# Tuning a nanobody against a putative minor capsid protein

The target was a putative minor capsid protein from Lacticaseibacillus, possibly just one domain of it.

Target sequence: MSVIQPDRAWLNDTVTVERFLGEGDYNKPTYDKAITLAPVRVDLTKDFSGVGANRTIVANATVFLFAAYTAGYPDAIDDSWLQARLTFNDHQYKVVDWSSHEEPDSSAPFSIELKVI

Starting nanobody (VHH, 119 residues): QVKLEESGGGLVQAGRSLRLSCAASEHTSRSNVLGWFRQAPGKERESVAVIFRGDGLTSYADSVKGRFTISRDNAKKTLYLQMNSLKPEDTAVYYCAAVKMPTFRVDSWGQGTQVTVSS

Here is the predicted structure of the unmutated complex.
């Protein structure tokens, strides 16, 4: 097993993310100031859970951030990113899951994966 | 583990063309990215061309843009690299691989196929 160096040319997308702050008047969702994440990779392949007739969609898209390249890369990611509003190509999505990965030989940040619906 | 077998290498004169093939097992369908990589003597392995499984987006190293074309035949489970206008600096062992995003892991490398471009 080996790890190859990420190639900047693989990251051609831009997204903005607004963290969810809760509901305001009339149960309207409120959001924090938008941050721009660029460059990133947006994969529009739907992600499913289950098999056969019991399949359900768990994500409409996945967004990959890389510490080496992505401006706006967060210092930390946690569950405060759930329900964030993510905008890509004028379409809005909701963050429903996240994972983070570190460099294989250190605790330095490497990548973040956001699943959106 | 997916086994990938490269073929189609050889000795060719500069300016000529060569097409590499990569036979993949059914298990490569779980990978986000398929790609061609190369390693010249004394150099690190570098990415040449990739194709993303989901949307078919392709990306190329600057040194090969306009000359090389990556393609995939899903029915034959085969990945291709069409190499046109070959230059001596394209001389390397060429590997195909399935890359797992977001970690950029490659589970194993094959032996590769040698491409030698003579002037």
């Amino acid at each position: 097993m080996s790890v190859i160096q990420p190639d900047r040319a693989w990251l051609n997308d831009t997204v903005t993310v607004e963290r969810f702050l809760g509901e305001g008047d009339y149960n309207k969702p409120t959001y924090d100031k938008a941050i721009t994440l660029a460059p990133v990779r947006v994969d529009l392949t739907k992600d499913f859970s289950g098999v056969g007739a019991n399949r359900t969609i768990v994500a409409n898209a996945t967004v990959f951030l890389f510490a080496a390249y992505t401006a706006g890369y967060p210092d930390a990611i946690d569950d405060s990113w759930l329900q964030a509003r993510l905008t890509f190509n004028d379409h809005q999505y909701k963050v429903v899951d996240w994972s983070s990965h570190e460099e294989p030989d250190s605790s330095a940040p490497f990548s973040i994966e956001l699943k959106v619906i | 583990q997916v086994k990938l077998e490269e073929s189609g290498g050889g000795l060719v004169q500069a300016g000529r063309s060569l097409r590499l093939s990569c036979a993949a097992s059914e298990h490569t369908s779980r990978s986000n990215v398929l790609g061609w990589f190369r390693q010249a003597p004394g150099k690190e392995r570098e990415s040449v061309a990739v194709i993303f499984r989901g949307d078919g987006l392709t990306s190329y190293a600057d040194s090969v843009k306009g000359r090389f074309t990556i393609s995939r035949d899903n029915a034959k489970k085969t990945l291709y690299l069409q190499m046109n206008s070959l230059k001596p600096e394209d001389t390397a062992v060429y590997y195909c691989a399935a890359v797992k995003m977001p970690t950029f892991r490659v589970d194993s490398w094959g032996q590769g196929t040698q491409v030698t471009v003579s002037s």

Residues are numbered sequentially along each chain, not by an antibody scheme. All structures and outcomes here were computed, and none was tested experimentally.

The starting binder laid CDR3 across the target's strands, with M101 against target R41, F64 and F66, and P102 and T103 against target H101. Binder F104 nestled among the target's N-terminal residues, W10, F66 and F110. Binder V33, V50 and F52 also met target W10, while D55 formed a salt bridge with target R41. The framework helped CDR3 hold the target's N-terminal tail.

Each step made one mutation in the parent, the best binder up to that point.

## Step 1: P102L

Carrying P102L, the modelled complex appeared about as stable as the parent, which was retained. In CDR3, proline had rested against target F64, H101 and E113, with a backbone hydrogen bond to S111. Leucine preserved all this and added contact with target S111, suggesting room for another nonpolar side chain but little reward.

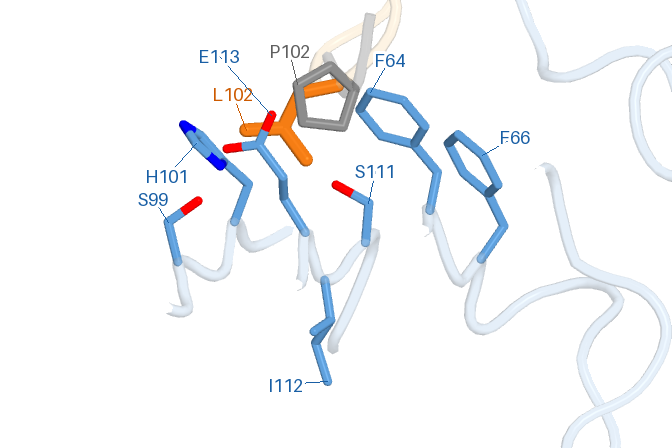
P102L near target F64, H101, S111 and E113, with the old side chain gray, the new one orange and target residues blue. Throughout, dashed lines are the polar contacts of just the one model drawn; the text counts only contacts that most of the models share.

## Step 2: P102H

Our model estimated that P102H left binding roughly unchanged, so proline stayed. The variant could not be placed reliably, leaving it unknown whether histidine kept proline's contacts with target F64, H101 and E113. This tie was therefore weak evidence that the site accepts a polar ring.

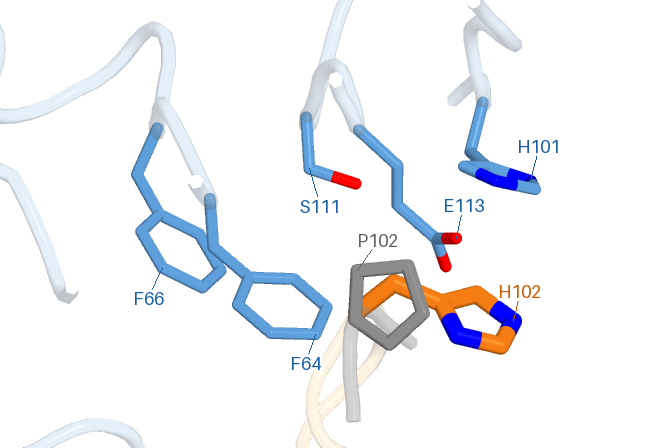
P102H with target F64, F66, H101, S111 and E113.

## Step 3: V33M

All told, the V33M variant was predicted to bind more strongly, and it became the parent. Valine in CDR1 had touched target W10, whereas methionine found no consistent partner. Instead, the binder settled differently. Its F37 and E44 reached target M1, and its R45 formed a backbone hydrogen bond with target S2. Meanwhile, binder F37 and V99 left target I4, and V50 left W10. The gain may have come from this rearranged grip on the tail.

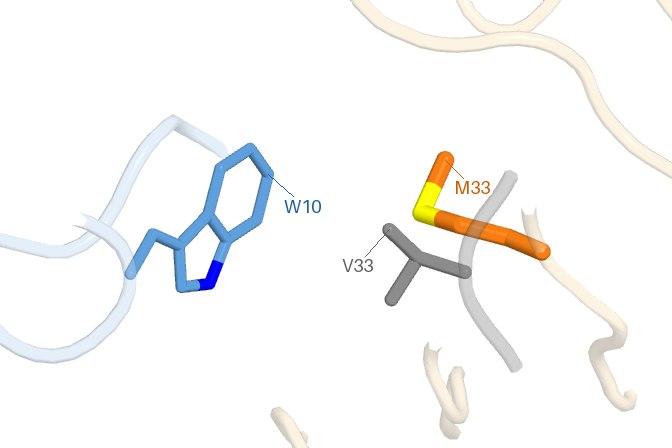
V33M beside target W10.

## Step 4: R105E

With R105E, the target was expected to be held more tightly, and the mutation was carried forward. Binder R105, in CDR3, had lost its initial contact with target M1 by this stage, and glutamate had no lasting partner either. Reversing the charge might have altered long-range electrostatics or the loop's shape, but the contacts did not explain the gain.

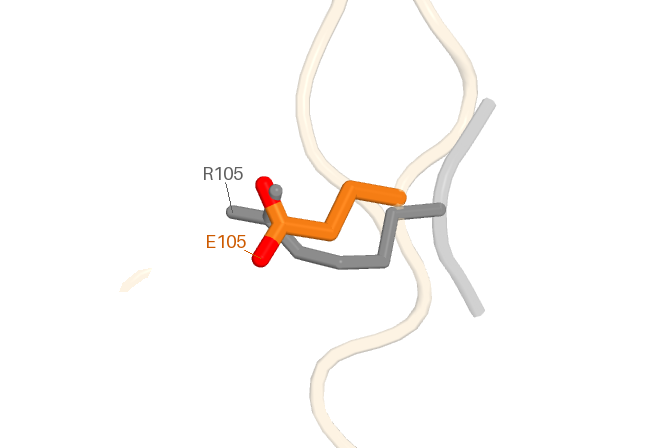
R105E, with no target residue close enough to be drawn.

## Step 5: N32Y

Given N32Y, predicted binding dropped sharply, and the mutation was discarded. The CDR1 asparagine had only grazed target D43 and F64, and the tyrosine variant had no dependable placement. A large ring may not have fitted where a small polar amide did.

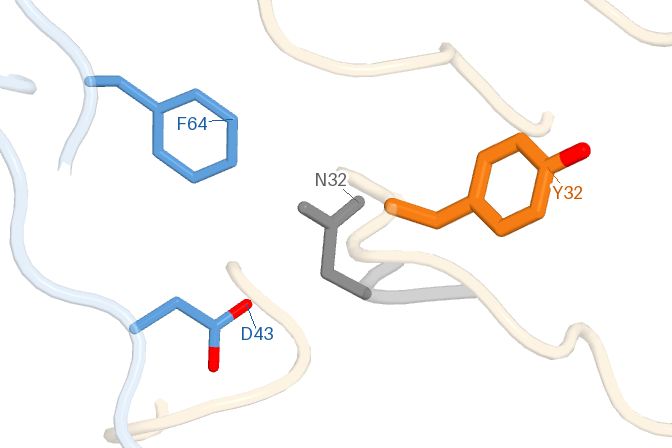
N32Y near target D43 and F64.

## Step 6: F104M

Carrying F104M, the computed complex appeared far more stable, making this variant the parent. The CDR3 phenylalanine had been lying against target V3, I4 and W10, while methionine met P6 and W10. Elsewhere, binder M33 reached target W10, R45 reached M1, and P102 regained H101. Methionine is hydrophobic but more flexible than phenylalanine, which plausibly let the surrounding residues seat better.

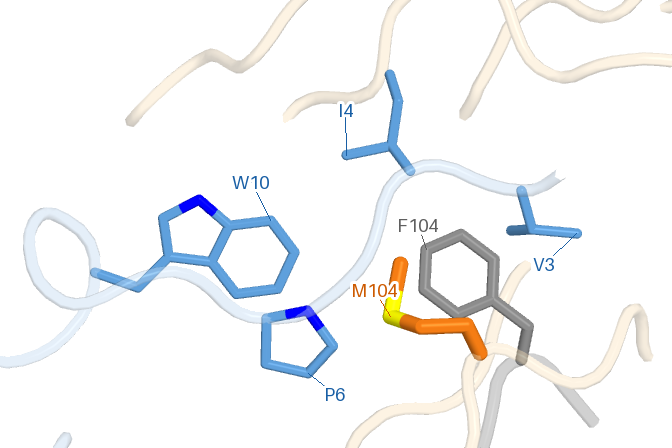
F104M among target V3, I4, P6 and W10.

## Step 7: G54L

Our model estimated that G54L diminished binding, so glycine remained. In CDR2, its backbone had formed a hydrogen bond with target T45. Leucine replaced that bond with packing against target L44 and T45. Binder M104 traded target P6 for V3, and P102 lost target F110. The added bulk apparently cost more than it supplied, perhaps by disturbing a backbone shape that suits glycine.

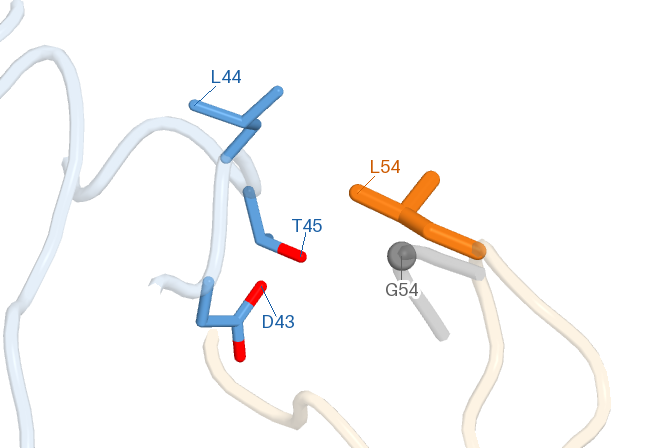
G54L beside target D43, L44 and T45.

## Step 8: T103S

All told, the T103S variant was predicted to bind more weakly and was set aside. The CDR3 threonine had leaned on target H101, but serine, lacking its methyl group, did not sustain the contact. Binder P102 also lost target F110. Binder K100 moved away from the like-charged target K115, yet any relief seemed too small to offset the lost packing.

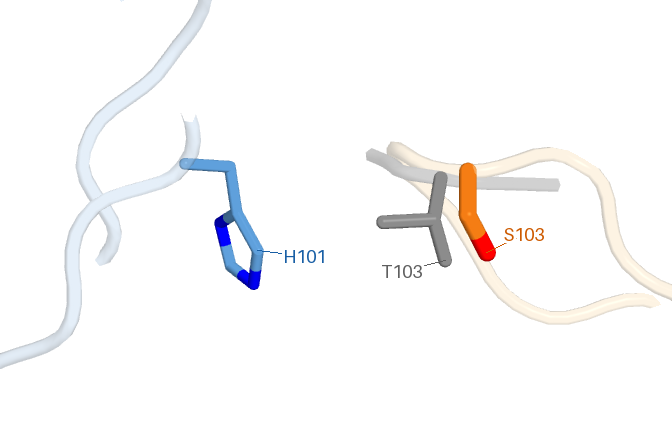
T103S beside target H101.

## Step 9: M101Y

With M101Y, the modelled hold on the target became much weaker, and the parent stood. Tyrosine kept the CDR3 methionine's contacts with target R41, F64 and F66 and extended to P6 and W10. However, binder P102 lost target H101 and F110, and framework E46 lost target S2. The rigid ring may have gained its reach by displacing neighbouring parts of the binder.

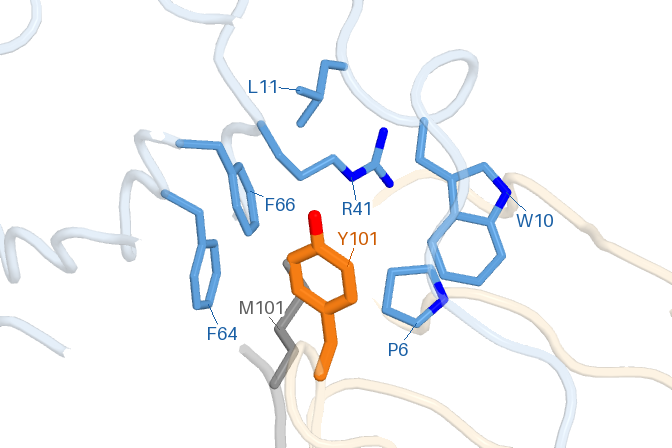
M101Y among target P6, W10, R41, F64 and F66.

## Step 10: R30S

Given R30S, predicted binding stayed about level, and arginine was kept. This CDR1 residue had brushed target D47 and F48, while serine brushed only D47. Despite the nearby aspartate, the positive charge seemed to contribute little.

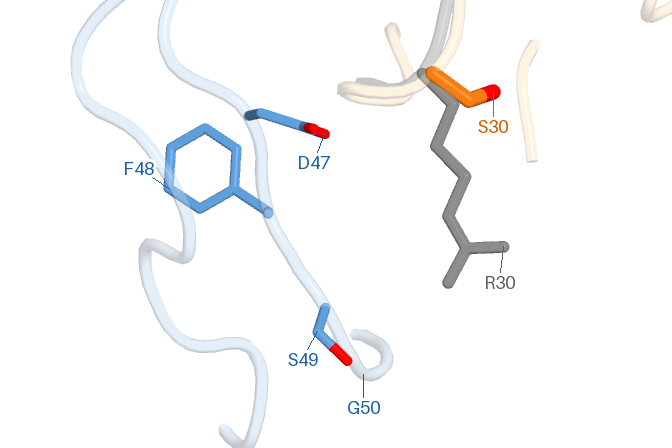
R30S near target D47 and F48.

## Step 11: M101F

Carrying M101F, the modelled complex appeared less stable, so methionine stayed. Like tyrosine, phenylalanine added target P6 and W10 to the existing R41, F64 and F66 contacts. Binder P102 again lost target H101, N32 lost its hydrogen bond to target D43, and K100 drew away from target K115. Both rings fared worse than methionine, suggesting a problem of shape, which tyrosine's hydroxyl may have aggravated.

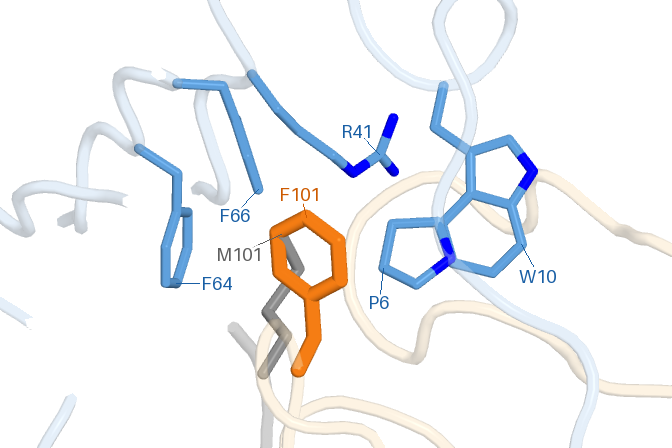
M101F among target P6, W10, R41, F64 and F66.

## Step 12: R30K

Our model estimated that R30K made little difference to binding, and the parent was unchanged. Lysine skimmed target D47 and F48 as arginine had. Binder K100 again moved away from target K115, without evident benefit. Together with the serine result, this suggested a tolerant position at the edge of the interface.

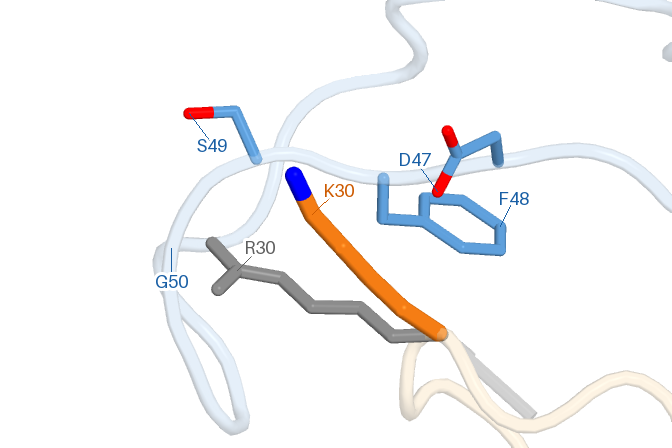
R30K near target D47 and F48.

## Step 13: D55K

All told, the D55K variant was predicted to bind far more weakly and was rejected. The CDR2 aspartate's salt bridge to target R41 disappeared, and lysine found no stable partner. The binder also moved. Its F37 and V99 returned to target I4, and P102 regained its backbone bond to S111, but N32 lost target D43, and F37 and E44 lost M1. Replacing attraction to the arginine with repulsion was the likely cause.

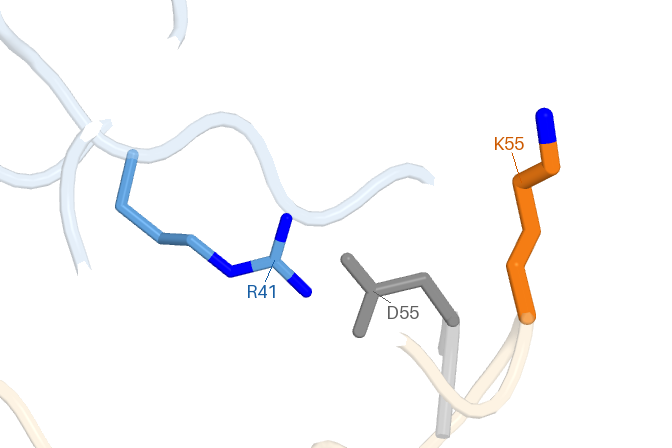
D55K beside target R41.

## Step 14: T103F

With T103F, the target was expected to be held much more weakly, so threonine remained. Threonine had fitted against target H101, but the phenylalanine variant yielded no trustworthy arrangement. Since serine had also fared worse, this CDR3 position seemed to need a particular size, enough to reach the histidine without crowding it.

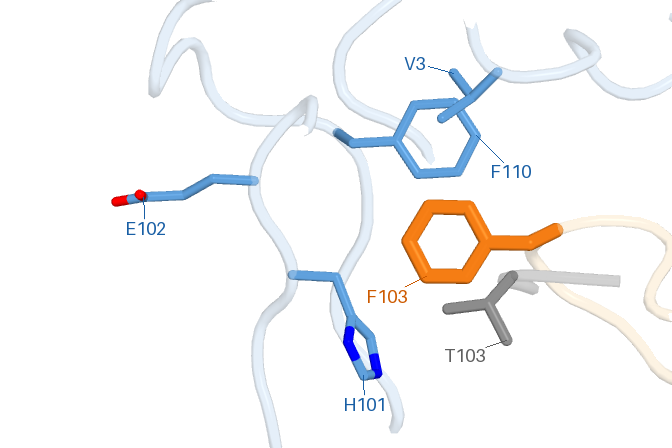
T103F near target V3, H101, E102 and F110.

## Step 15: F52R

Given F52R, computed binding fell steeply, and phenylalanine was retained. Its ring in CDR2 had lain against target W10 and R41, partners well suited to an aromatic surface. The variant's position was uncertain, but arginine would have removed that ring and could have put a positive charge next to target R41.

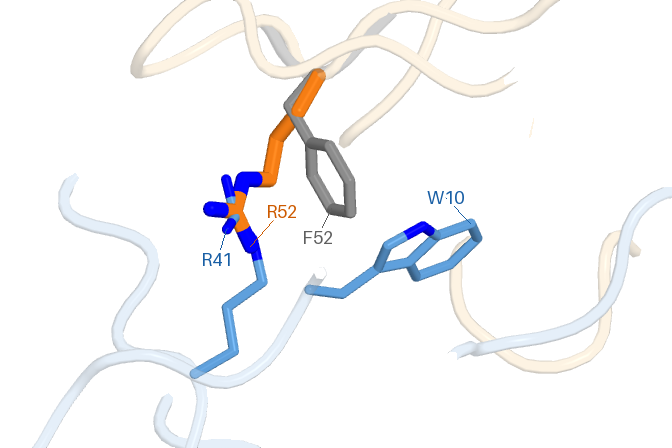
F52R laid onto the parent's pose, with target W10 and R41.

## Step 16: S29D

Carrying S29D, the modelled complex appeared less stable, and the mutation was not adopted. The CDR1 serine had made only glancing contact with target K46. Aspartate formed a salt bridge with target R55, while binder E46 lost target S2. Exposed salt bridges often yield little because water competes for both charges, though the contacts did not clearly explain the decline.

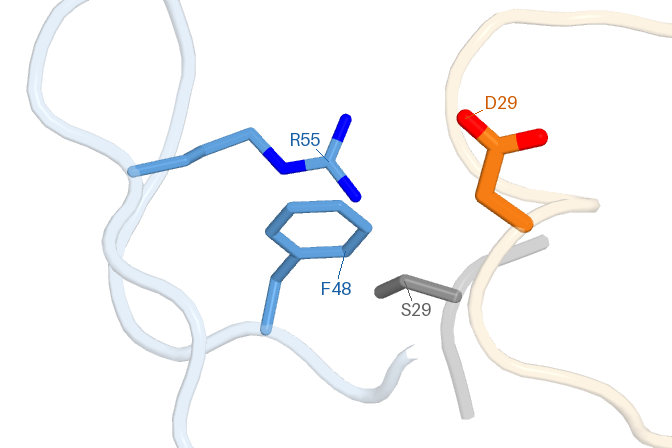
S29D near target F48 and R55.

## The resulting design

The best design was the variant from step 6, combining V33M, R105E and F104M. It was predicted to bind far better than the starting nanobody, with a confidently modelled interface.

Final sequence: QVKLEESGGGLVQAGRSLRLSCAASEHTSRSNMLGWFRQAPGKERESVAVIFRGDGLTSYADSVKGRFTISRDNAKKTLYLQMNSLKPEDTAVYYCAAVKMPTMEVDSWGQGTQVTVSS

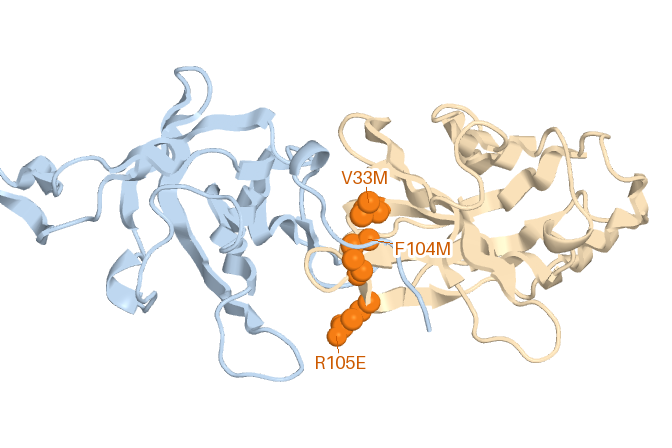
The whole final complex, with the target pale blue, the binder pale orange and side chains that differ from the start as orange spheres.

## What this target wants from a binder

The predictions favored a hydrophobic, adaptable CDR3. Flexible methionines outperformed the aromatic residues compared with them at binder position 101, against target R41, F64 and F66, and at 104, against target P6 and W10. Between them, P102 covered a broad patch including target F64, H101 and F110, although leucine was tolerated in the starting design. Compact, branched T103 suited target H101.

Around target W10 and R41, the models favored aromatic F52 and acidic D55, with M33, V50, L57 and S59 also surrounding the tryptophan. Small binder residues suited the adjoining strand and loop, where N32 hydrogen-bonded to target D43 and G54 to T45. Framework residues F37, E44 to S47 and W109 held the target's tail from M1 to I4, though none was tested by mutation. Glutamate was preferred to arginine at binder 105 for unclear reasons, and position 30 was permissive.

The predictions argued against positive charges facing target R41, bulky side chains at binder 32, 54 and 103, rings at 101, serine at 103 and aspartate at 29. A new contact was no guarantee of better predicted binding, particularly when established contacts were lost elsewhere.